# Side-chain changes in an antibody Fv directed at a Thermus heavy-metal-associated domain

The starting design was an antibody Fv modelled against a heavy-metal-associated domain-containing protein from Thermus. Every structure and statement about binding here came from computation rather than measurement.

Target sequence: MNRVLIGIRGEPTPEGMERILKALRDLEGTSQVQATGPAQVLVEYDPQVLTVMDLLRTIREQGFLAGML

Starting design, numbered sequentially along each chain: VH: QVQLQQSGPGLVKPSQTLSLTCGISGDSISSRRNEWNWLRQSPSRGLEWLGRTYIYGGVINDYAVSMKSRITINPDTSRNQFSLQLNSVTPEDTAVYYCARQRRGYRGREYTGFDVWGRGTLVTVSS VL: QSVLTQPPSASGTPGQRVTISCSGSSSNTGYNPVNWYQQVPGKPPKLLIYYNNKRPSGVSDRFSGSKSGTSASLAISGLQSEDEADYYCEAGDVSNMAQVFGGGTKLTVL

Predicted starting complex, target first:
Amino acid sequence: MNRVLIGIRGEPTPEGMERILKALRDLEGTSQVQATGPAQVLVEYDPQVLTVMDLLRTIREQGFLAGML
Amino acid sequence: QVQLQQSGPGLVKPSQTLSLTCGISGDSISSRRNEWNWLRQSPSRGLEWLGRTYIYGGVINDYAVSMKSRITINPDTSRNQFSLQLNSVTPEDTAVYYCARQRRGYRGREYTGFDVWGRGTLVTVSS
Amino acid sequence: QSVLTQPPSASGTPGQRVTISCSGSSSNTGYNPVNWYQQVPGKPPKLLIYYNNKRPSGVSDRFSGSKSGTSASLAISGLQSEDEADYYCEAGDVSNMAQVFGGGTKLTVL
């Protein structure tokens, strides 16, 4: 398992953050997905299946920009 | 078996628009696992990624920073194909252009690199 | 100038083991897996190794890959004359959601 910290550009609403968390948790290959701040998410993922680019793309599909912290 | 069929003119005059099309057989442009890419290759610049398109609800595009003022990539779901338009070309845009599929990690299926490529189209930009 | 750095050439004799390096930065090979492509003259690149060390179906186990930090390596064991080709490394780059390539390495089999 790999662990990465992702920053969300612009502070999402609580509803926006929940959409992000749900989308990341629905990926097969994530094991822990936690909001660690109002615009910050910690993701544990299986590097055999997912890439960091896959995680960022998933957040973009929810309407948010994100980058590595 | 997935195949990519490229079409478009091989000669373009400076300042005009380069236009190419990539047809997809054996796969769907709408697959959420697939990303559809344009690349090019020249002796002086090597292999360059130009941009991608994929469909997730709507159309999502990414373009190389160096190209994004001149490039457009459009999917066409009814024809199962995607296009490249590069505006205001110069002789430095002379290259072999490729379309390629890249597969993202999705629903337990692993990421791959560019696993299917078109045969390439030499485009010469010259007067 | 390619984003990823590869040696421009490599050589070996039949039966030898040859390695080709690929050096990147934190935003590309640091965060993302490295893929390798083989290209023979007149043909498109062919996926040789993906996700650092995985082989697609039909690729000989003489080809192997590894990554440590921001640097990656392709190894070819039991070198054969048909291995003479250009080899490219590639990775995603998280700073701009792009894919970036090495400059390529021309492998000559002596």
């Amino acid at each position: 398992m790999n662990r990465v910290l992702i920053g969300i550009r612009g502070e999402p609403t609580p509803e926006g953050m929940e959409r992000i968390l749900k989308a990341l948790r629905d990926l097969e290959g994530t094991s822990q997905v936690q909001a660690t701040g109002p615009a910050q998410v910690l993701v544990e993922y299986d590097p055999q299946v997912l890439t960091v680019m896959d995680l960022l793309r998933t957040i973009r599909e929810q309407g948010f920009l994100a980058g590595m912290l | 078996q997935v195949q990519l069929q490229q079409s478009g003119p091989g000669l373009v005059k400076p300042s005009q628009t380069l236009s190419l099309t990539c047809g997809i057989s054996g796969d769907s442009i709408s697959s959420r696992r697939n990303e559809w890419n344009w690349l090019r290759q020249s002796p002086s610049r090597g292999l360059e990624w130009l941009g991608r398109t994929y469909i997730y609800g709507g159309v999502i595009n990414d373009y190389a920073v160096s190209m994004k003022s001149r490039i457009t990539i459009n999917p066409d779901t009814s024809r199962n194909q995607f296009s490249l338009q590069l505006n205001s070309v110069t002789p430095e845009d002379t290259a072999v252009y490729y379309c390629a599929r890249q597969r993202r990690g999705y629903r337990g299926r692993e990421y791959t690199g560019f696993d299917v490529w078109g045969r390439g189209t030499l485009v010469t930009v010259s007067s | 100038q390619s984003v990823l750095t590869q040696p421009p050439s490599a050589s070996g004799t039949p039966g030898q083991r040859v390695t080709i390096s690929c050096s990147g930065s934190s935003s590309n090979t640091g965060y993302n897996p490295v893929n390798w492509y083989q290209q023979v003259p007149g043909k498109p690149p062919k996926l040789l190794i993906y996700y650092n060390n995985k082989r697609p179906s039909g690729v000989s186990d003489r080809f192997s890959g590894s990554k440590s930090g921001t640097s990656a390596s392709l190894a070819i064991s039991g070198l054969q004359s048909e291995d003479e080709a250009d080899y490219y490394c590639e990775a995603g780059d998280v700073s701009n959601m792009a894919q970036v390539f090495g400059g390529g390495t021309k492998l000559t089999v002596l």

The Fv sat over the target helix running from Val52 to Gln62. Heavy-chain Glu35, Asp62 and Arg104 formed salt bridges with target Arg57, Arg60 and Glu61, respectively. Light-chain Asn32, Val94 and Met97 gathered around target Met53, while other light-chain residues reached the flanking target loops at Pro47 to Thr51 and at Met68. Each trial altered the best design so far, called the template, and was compared with it.

## Light-chain glycine 92 to valine

Predicted engagement of the target waned sharply when light-chain glycine 92 became valine. Gly92, in CDR-L3, had only grazed target Met53, and the variant could not be placed reliably. There may have been no room for a branched side chain.

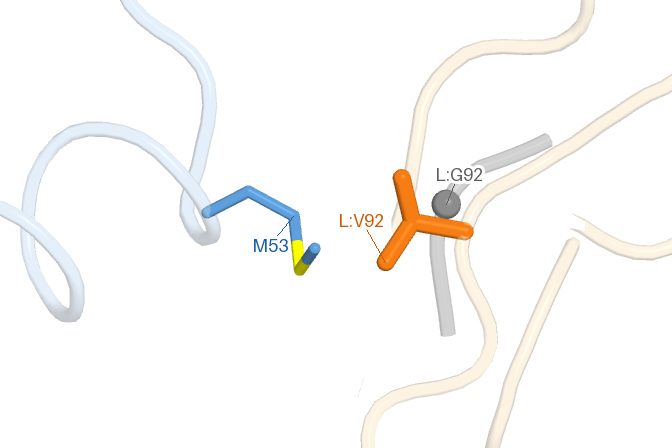
Light-chain glycine 92 (gray) to valine (orange), overlaid on the template's pose, with target Met53 in blue. Dashes in these pictures mark polar contacts in a single prediction; the text follows the consensus of the predictions, so the two can differ.

## Heavy-chain tyrosine 54 to phenylalanine

Changing heavy-chain tyrosine 54 to phenylalanine yielded a far looser predicted binder. Tyr54, in CDR-H2, had lightly touched target Arg57 and Glu61; without its hydroxyl, the binding arrangement became uncertain. A polar tip may have suited these charged neighbours, although such faint contacts did not explain so large a loss.

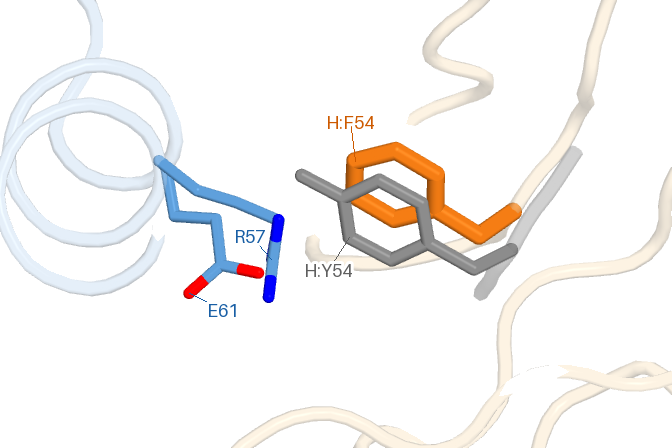
Heavy-chain tyrosine 54 to phenylalanine, with target Arg57 and Glu61.

## Heavy-chain tyrosine 56 to arginine

Against the template, heavy-chain tyrosine 56 to arginine was predicted to leave binding about unchanged. Both side chains lay against target Glu61 from CDR-H2, and arginine added a salt bridge to it. However, a backbone hydrogen bond between heavy-chain Tyr111 and target Val49 disappeared, perhaps offsetting the gain. Tyrosine was retained.

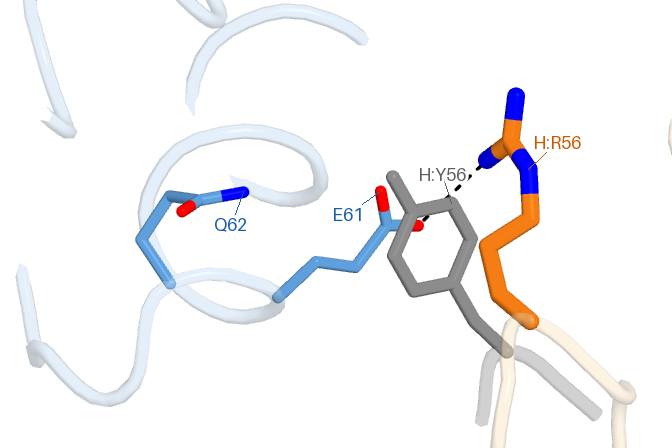
Heavy-chain tyrosine 56 to arginine, with target Glu61 and Gln62.

## Light-chain proline 33 to valine

With light-chain proline 33 changed to valine, the complex was expected to be much less stable. Pro33 had rested against target Thr51, whereas the variant had no dependable placement. Proline restricts the backbone and may have held CDR-L1 in a shape that fitted the target.

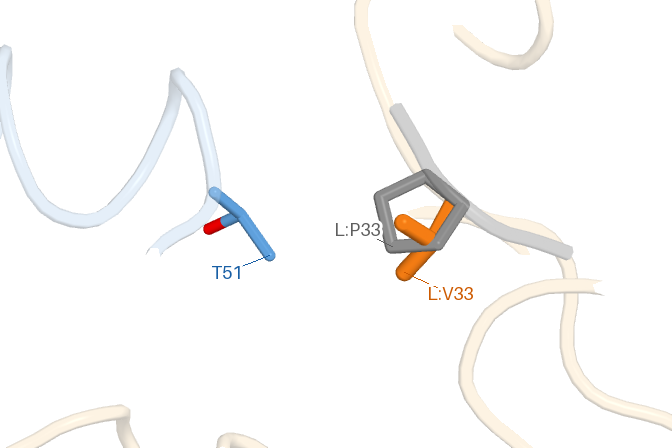
Light-chain proline 33 to valine, beside target Thr51.

## Light-chain tyrosine 31 to threonine

Light-chain tyrosine 31 to threonine was classed as strongly lowering predicted affinity. The CDR-L1 tyrosine had leaned on target Met68, and the threonine variant's position was unresolved. Aromatic rings pair well with methionine, and threonine probably lacked the reach and surface to substitute.

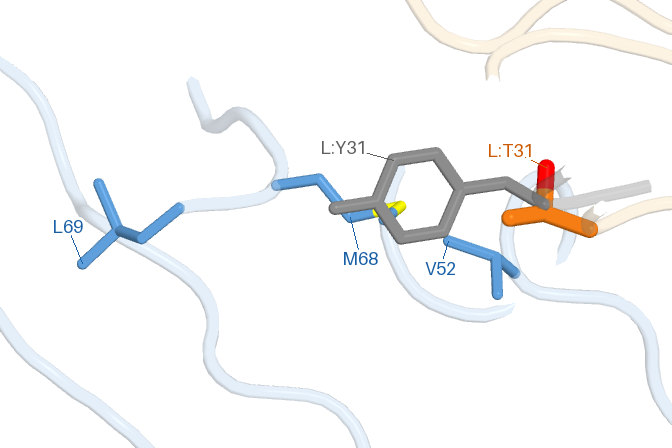
Light-chain tyrosine 31 to threonine, with target Val52, Met68 and Leu69.

## Light-chain asparagine 32 to aspartate

Modelled engagement intensified when light-chain asparagine 32 became aspartate. This CDR-L1 residue kept its packing against target Met53 and added hydrogen bonds to the backbone of target Val52 and Met53. Exposed amides at the start of a helix favor a carboxylate, which plausibly explained the gain. Elsewhere, heavy-chain Ile60 and the backbone of heavy-chain Asn61 came into contact with target Arg60. The variant became the template.

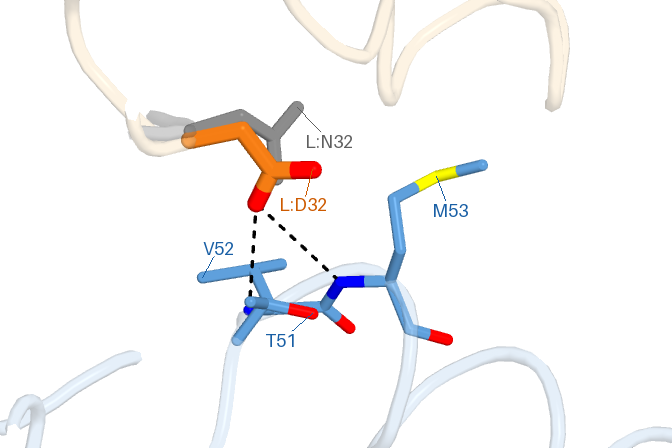
Light-chain asparagine 32 to aspartate, with target Thr51, Val52 and Met53.

## Heavy-chain arginine 104 to tyrosine

Heavy-chain arginine 104 to tyrosine, applied to this template, yielded a much looser binder in the prediction. Arg104, in CDR-H3, had lain against target Arg57 despite their like charges and formed a salt bridge with target Glu61. The variant found no convincing fit, suggesting that a neutral ring could not replace a flexible, positive side chain here.

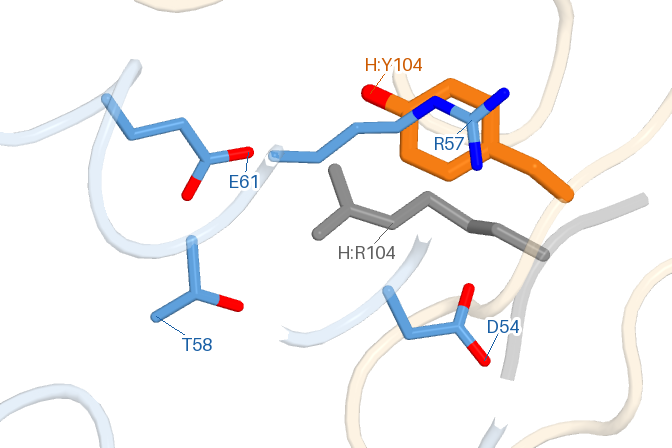
Heavy-chain arginine 104 to tyrosine, with target Asp54, Arg57, Thr58 and Glu61.

## Light-chain glutamine 99 to tryptophan

Against the template, light-chain glutamine 99 to tryptophan was predicted to make a better binder. The CDR-L3 glutamine had scarcely reached target Met53, whereas tryptophan packed against it, probably covering more of its nonpolar surface. Light-chain Val94 also gained a backbone hydrogen bond with target Met68. The improvement came even though light-chain Asp32 lost its hydrogen bonds to the target backbone at Val52 and Met53, as did light-chain Lys54 at target Gln48. Trp99 was carried forward.

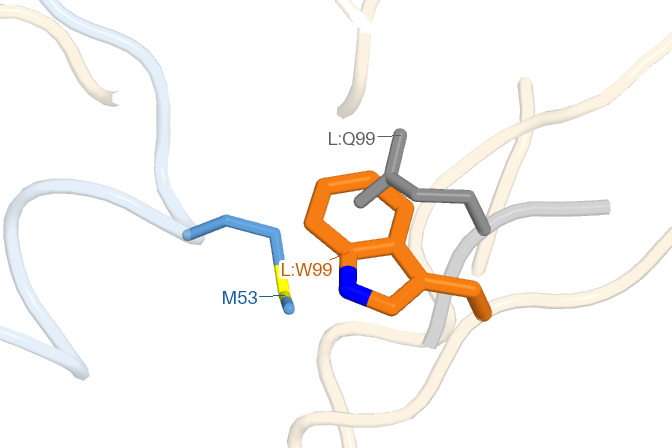
Light-chain glutamine 99 to tryptophan, beside target Met53.

## Light-chain methionine 97 to phenylalanine

Once light-chain methionine 97 became phenylalanine, the complex was expected to be less stable. The CDR-L3 methionine had contacted target Met53, Leu56 and Arg60, and the ring extended this to target Arg57. However, heavy-chain Ile60 and Asn61 lost hold of target Arg60, heavy-chain Arg104 lost a salt bridge with target Asp54, and heavy-chain Arg52 approached the like-charged target Arg57. The rigid ring apparently gained local packing at the heavy chain's expense, and methionine stayed.

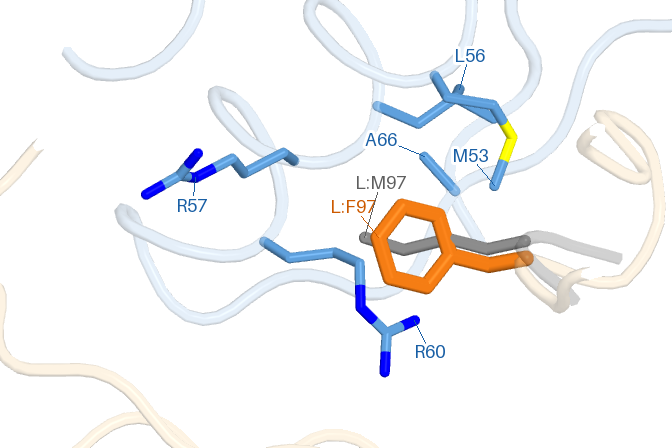
Light-chain methionine 97 to phenylalanine, with target Met53, Leu56, Arg57, Arg60 and Ala66.

## Light-chain serine 95 to isoleucine

Light-chain serine 95 to isoleucine was computed to be roughly affinity-preserving. In CDR-L3, a hydrogen bond to the backbone of target Met68 gave way to packing against that residue, while light-chain Tyr31 lost contact with target Val4. The exchange seemed about even, and the template was kept.

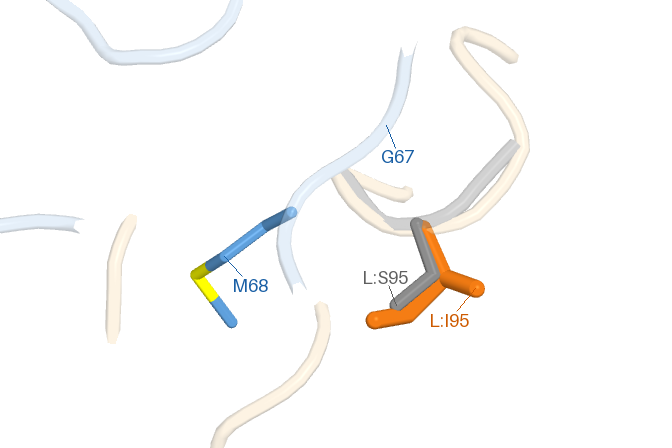
Light-chain serine 95 to isoleucine, with target Gly67 and Met68.

## Heavy-chain tyrosine 54 to isoleucine

Predicted engagement fell steeply with heavy-chain tyrosine 54 to isoleucine. In this template Tyr54 lay against target Arg57, but the variant could not be positioned with confidence. Together with the phenylalanine trial, this suggested that a hydrophobic side chain alone was insufficient and that the hydroxyl-bearing ring mattered.

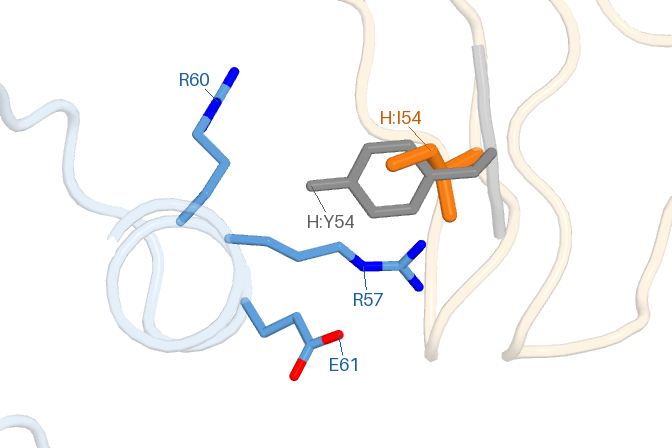
Heavy-chain tyrosine 54 to isoleucine, overlaid on the template's pose, with target Arg57, Arg60 and Glu61.

## Light-chain aspartate 32 to tryptophan

Changing light-chain aspartate 32 to tryptophan produced a far looser modelled binder. Asp32 by then only skimmed target Thr51, Val52 and Met53, yet its replacement left no trustworthy arrangement of the complex. A site that accommodated asparagine and aspartate was probably too cramped or too polar for an indole.

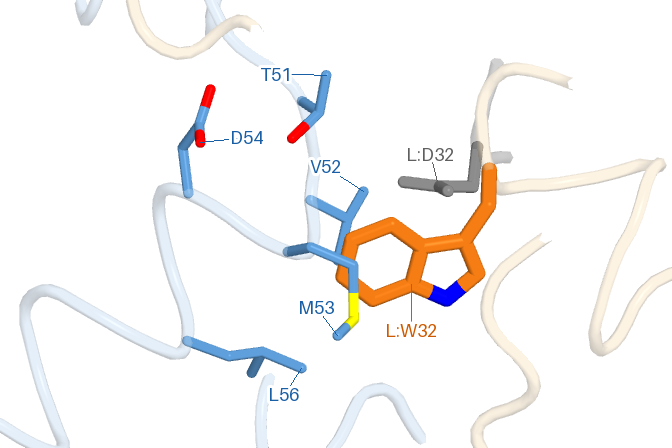
Light-chain aspartate 32 to tryptophan, overlaid on the template's pose, with target Thr51, Val52, Met53, Asp54 and Leu56.

## Light-chain serine 95 to glycine

Relative to the template, light-chain serine 95 to glycine was predicted to leave binding essentially the same. Glycine gave up the hydrogen bond to the backbone of target Met68 and merely brushed that residue and target Gly67. As with isoleucine, the bond appeared dispensable, though serine remained in the template.

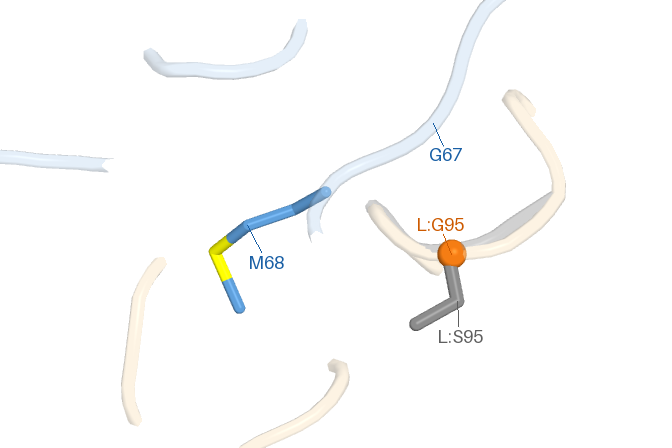
Light-chain serine 95 to glycine, with target Gly67 and Met68.

## Light-chain tryptophan 99 to valine

With light-chain tryptophan 99 changed to valine, a far less stable complex was expected. Tryptophan had pressed against target Met53, whereas valine made no persistent target contact. Light-chain Val94 also parted from target Met53, light-chain Tyr31 from target Val4, and heavy-chain Asn61 from target Arg60. Since glutamine had also fared worse than tryptophan, the large ring probably helped seat the wider interface.

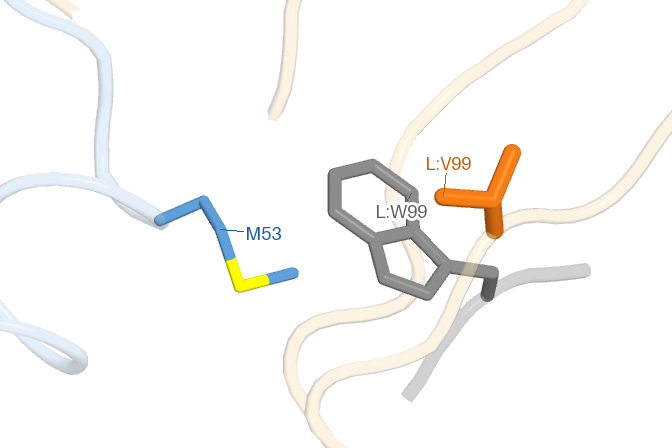
Light-chain tryptophan 99 to valine, beside target Met53.

## Light-chain serine 26 to arginine

Light-chain serine 26 to arginine was predicted to be affinity-enhancing. The CDR-L1 serine had hardly touched target Met68, while arginine hydrogen-bonded to the backbone of target Leu69. Its length likely brought the end of the target chain within reach. Although light-chain Tyr31 lost its packing against target Val4, the variant became the template.

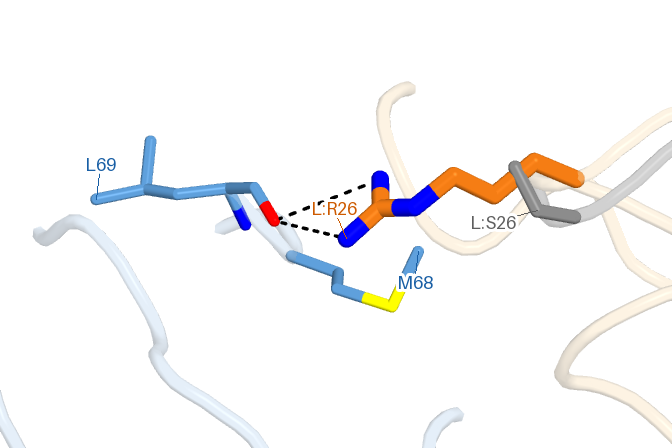
Light-chain serine 26 to arginine, with target Met68 and Leu69.

## Light-chain lysine 54 to arginine

Computed engagement strengthened when light-chain lysine 54 became arginine. The CDR-L2 lysine had retained only a glancing contact with target Gln48, whereas arginine hydrogen-bonded to both its backbone and its side chain. With charge conserved, the gain plausibly reflected the reach and geometry of the guanidinium group. Heavy-chain Arg32 also gained a salt bridge with target Glu61, while nearing the like-charged target Arg57. The change was kept.

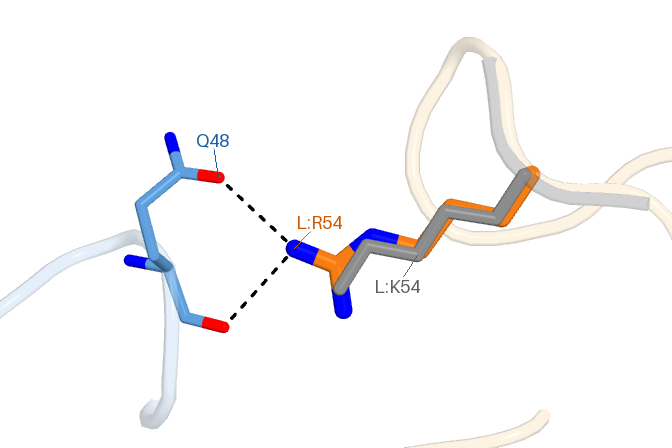
Light-chain lysine 54 to arginine, beside target Gln48.

## The accumulated changes

The best design carried four light-chain changes: serine 26 to arginine, asparagine 32 to aspartate, lysine 54 to arginine and glutamine 99 to tryptophan. It was predicted to bind far better than the starting design, with a confidently modelled interface.

Final design: VH: QVQLQQSGPGLVKPSQTLSLTCGISGDSISSRRNEWNWLRQSPSRGLEWLGRTYIYGGVINDYAVSMKSRITINPDTSRNQFSLQLNSVTPEDTAVYYCARQRRGYRGREYTGFDVWGRGTLVTVSS VL: QSVLTQPPSASGTPGQRVTISCSGSRSNTGYDPVNWYQQVPGKPPKLLIYYNNRRPSGVSDRFSGSKSGTSASLAISGLQSEDEADYYCEAGDVSNMAWVFGGGTKLTVL

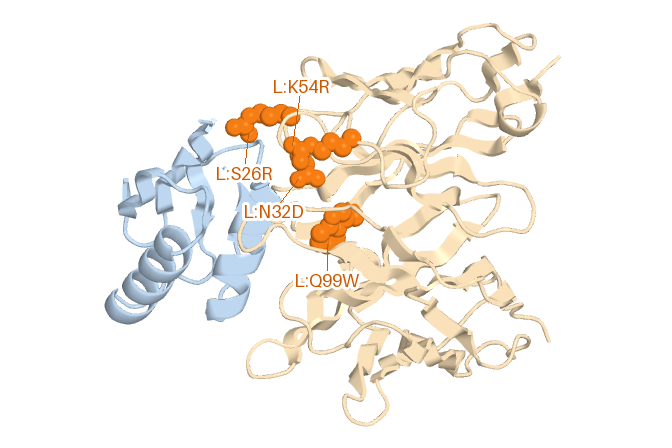
The whole final complex, with the target pale blue, the binder pale orange and side chains that differ from the start as orange spheres.

The predictions favored a binder that covered target Met53 with a large aromatic side chain, light-chain Trp99, supported by light-chain Val94 and by flexible light-chain Met97 against target Leu56. Along the charged part of the helix, they favored heavy-chain Arg104 near target Asp54 and heavy-chain Tyr54 against target Arg57. Heavy-chain Glu35 and Asp62 supplied counter-charges to target Arg57 and Arg60, though neither was varied. At the edges, long hydrogen-bond donors were preferred, with light-chain Arg26 and Arg54 reaching target Leu69 and Gln48.

The predictions also favored keeping light-chain Tyr31 on target Met68, light-chain Pro33 on target Thr51 and a small acidic residue at light-chain position 32. They disfavored added bulk at light-chain positions 32 and 92, phenylalanine at light-chain position 97, a short side chain at light-chain position 99, and purely hydrophobic replacements for heavy-chain Tyr54. Heavy-chain position 56 and light-chain position 95 tolerated the changes tried, but new local contacts there brought no predicted advantage.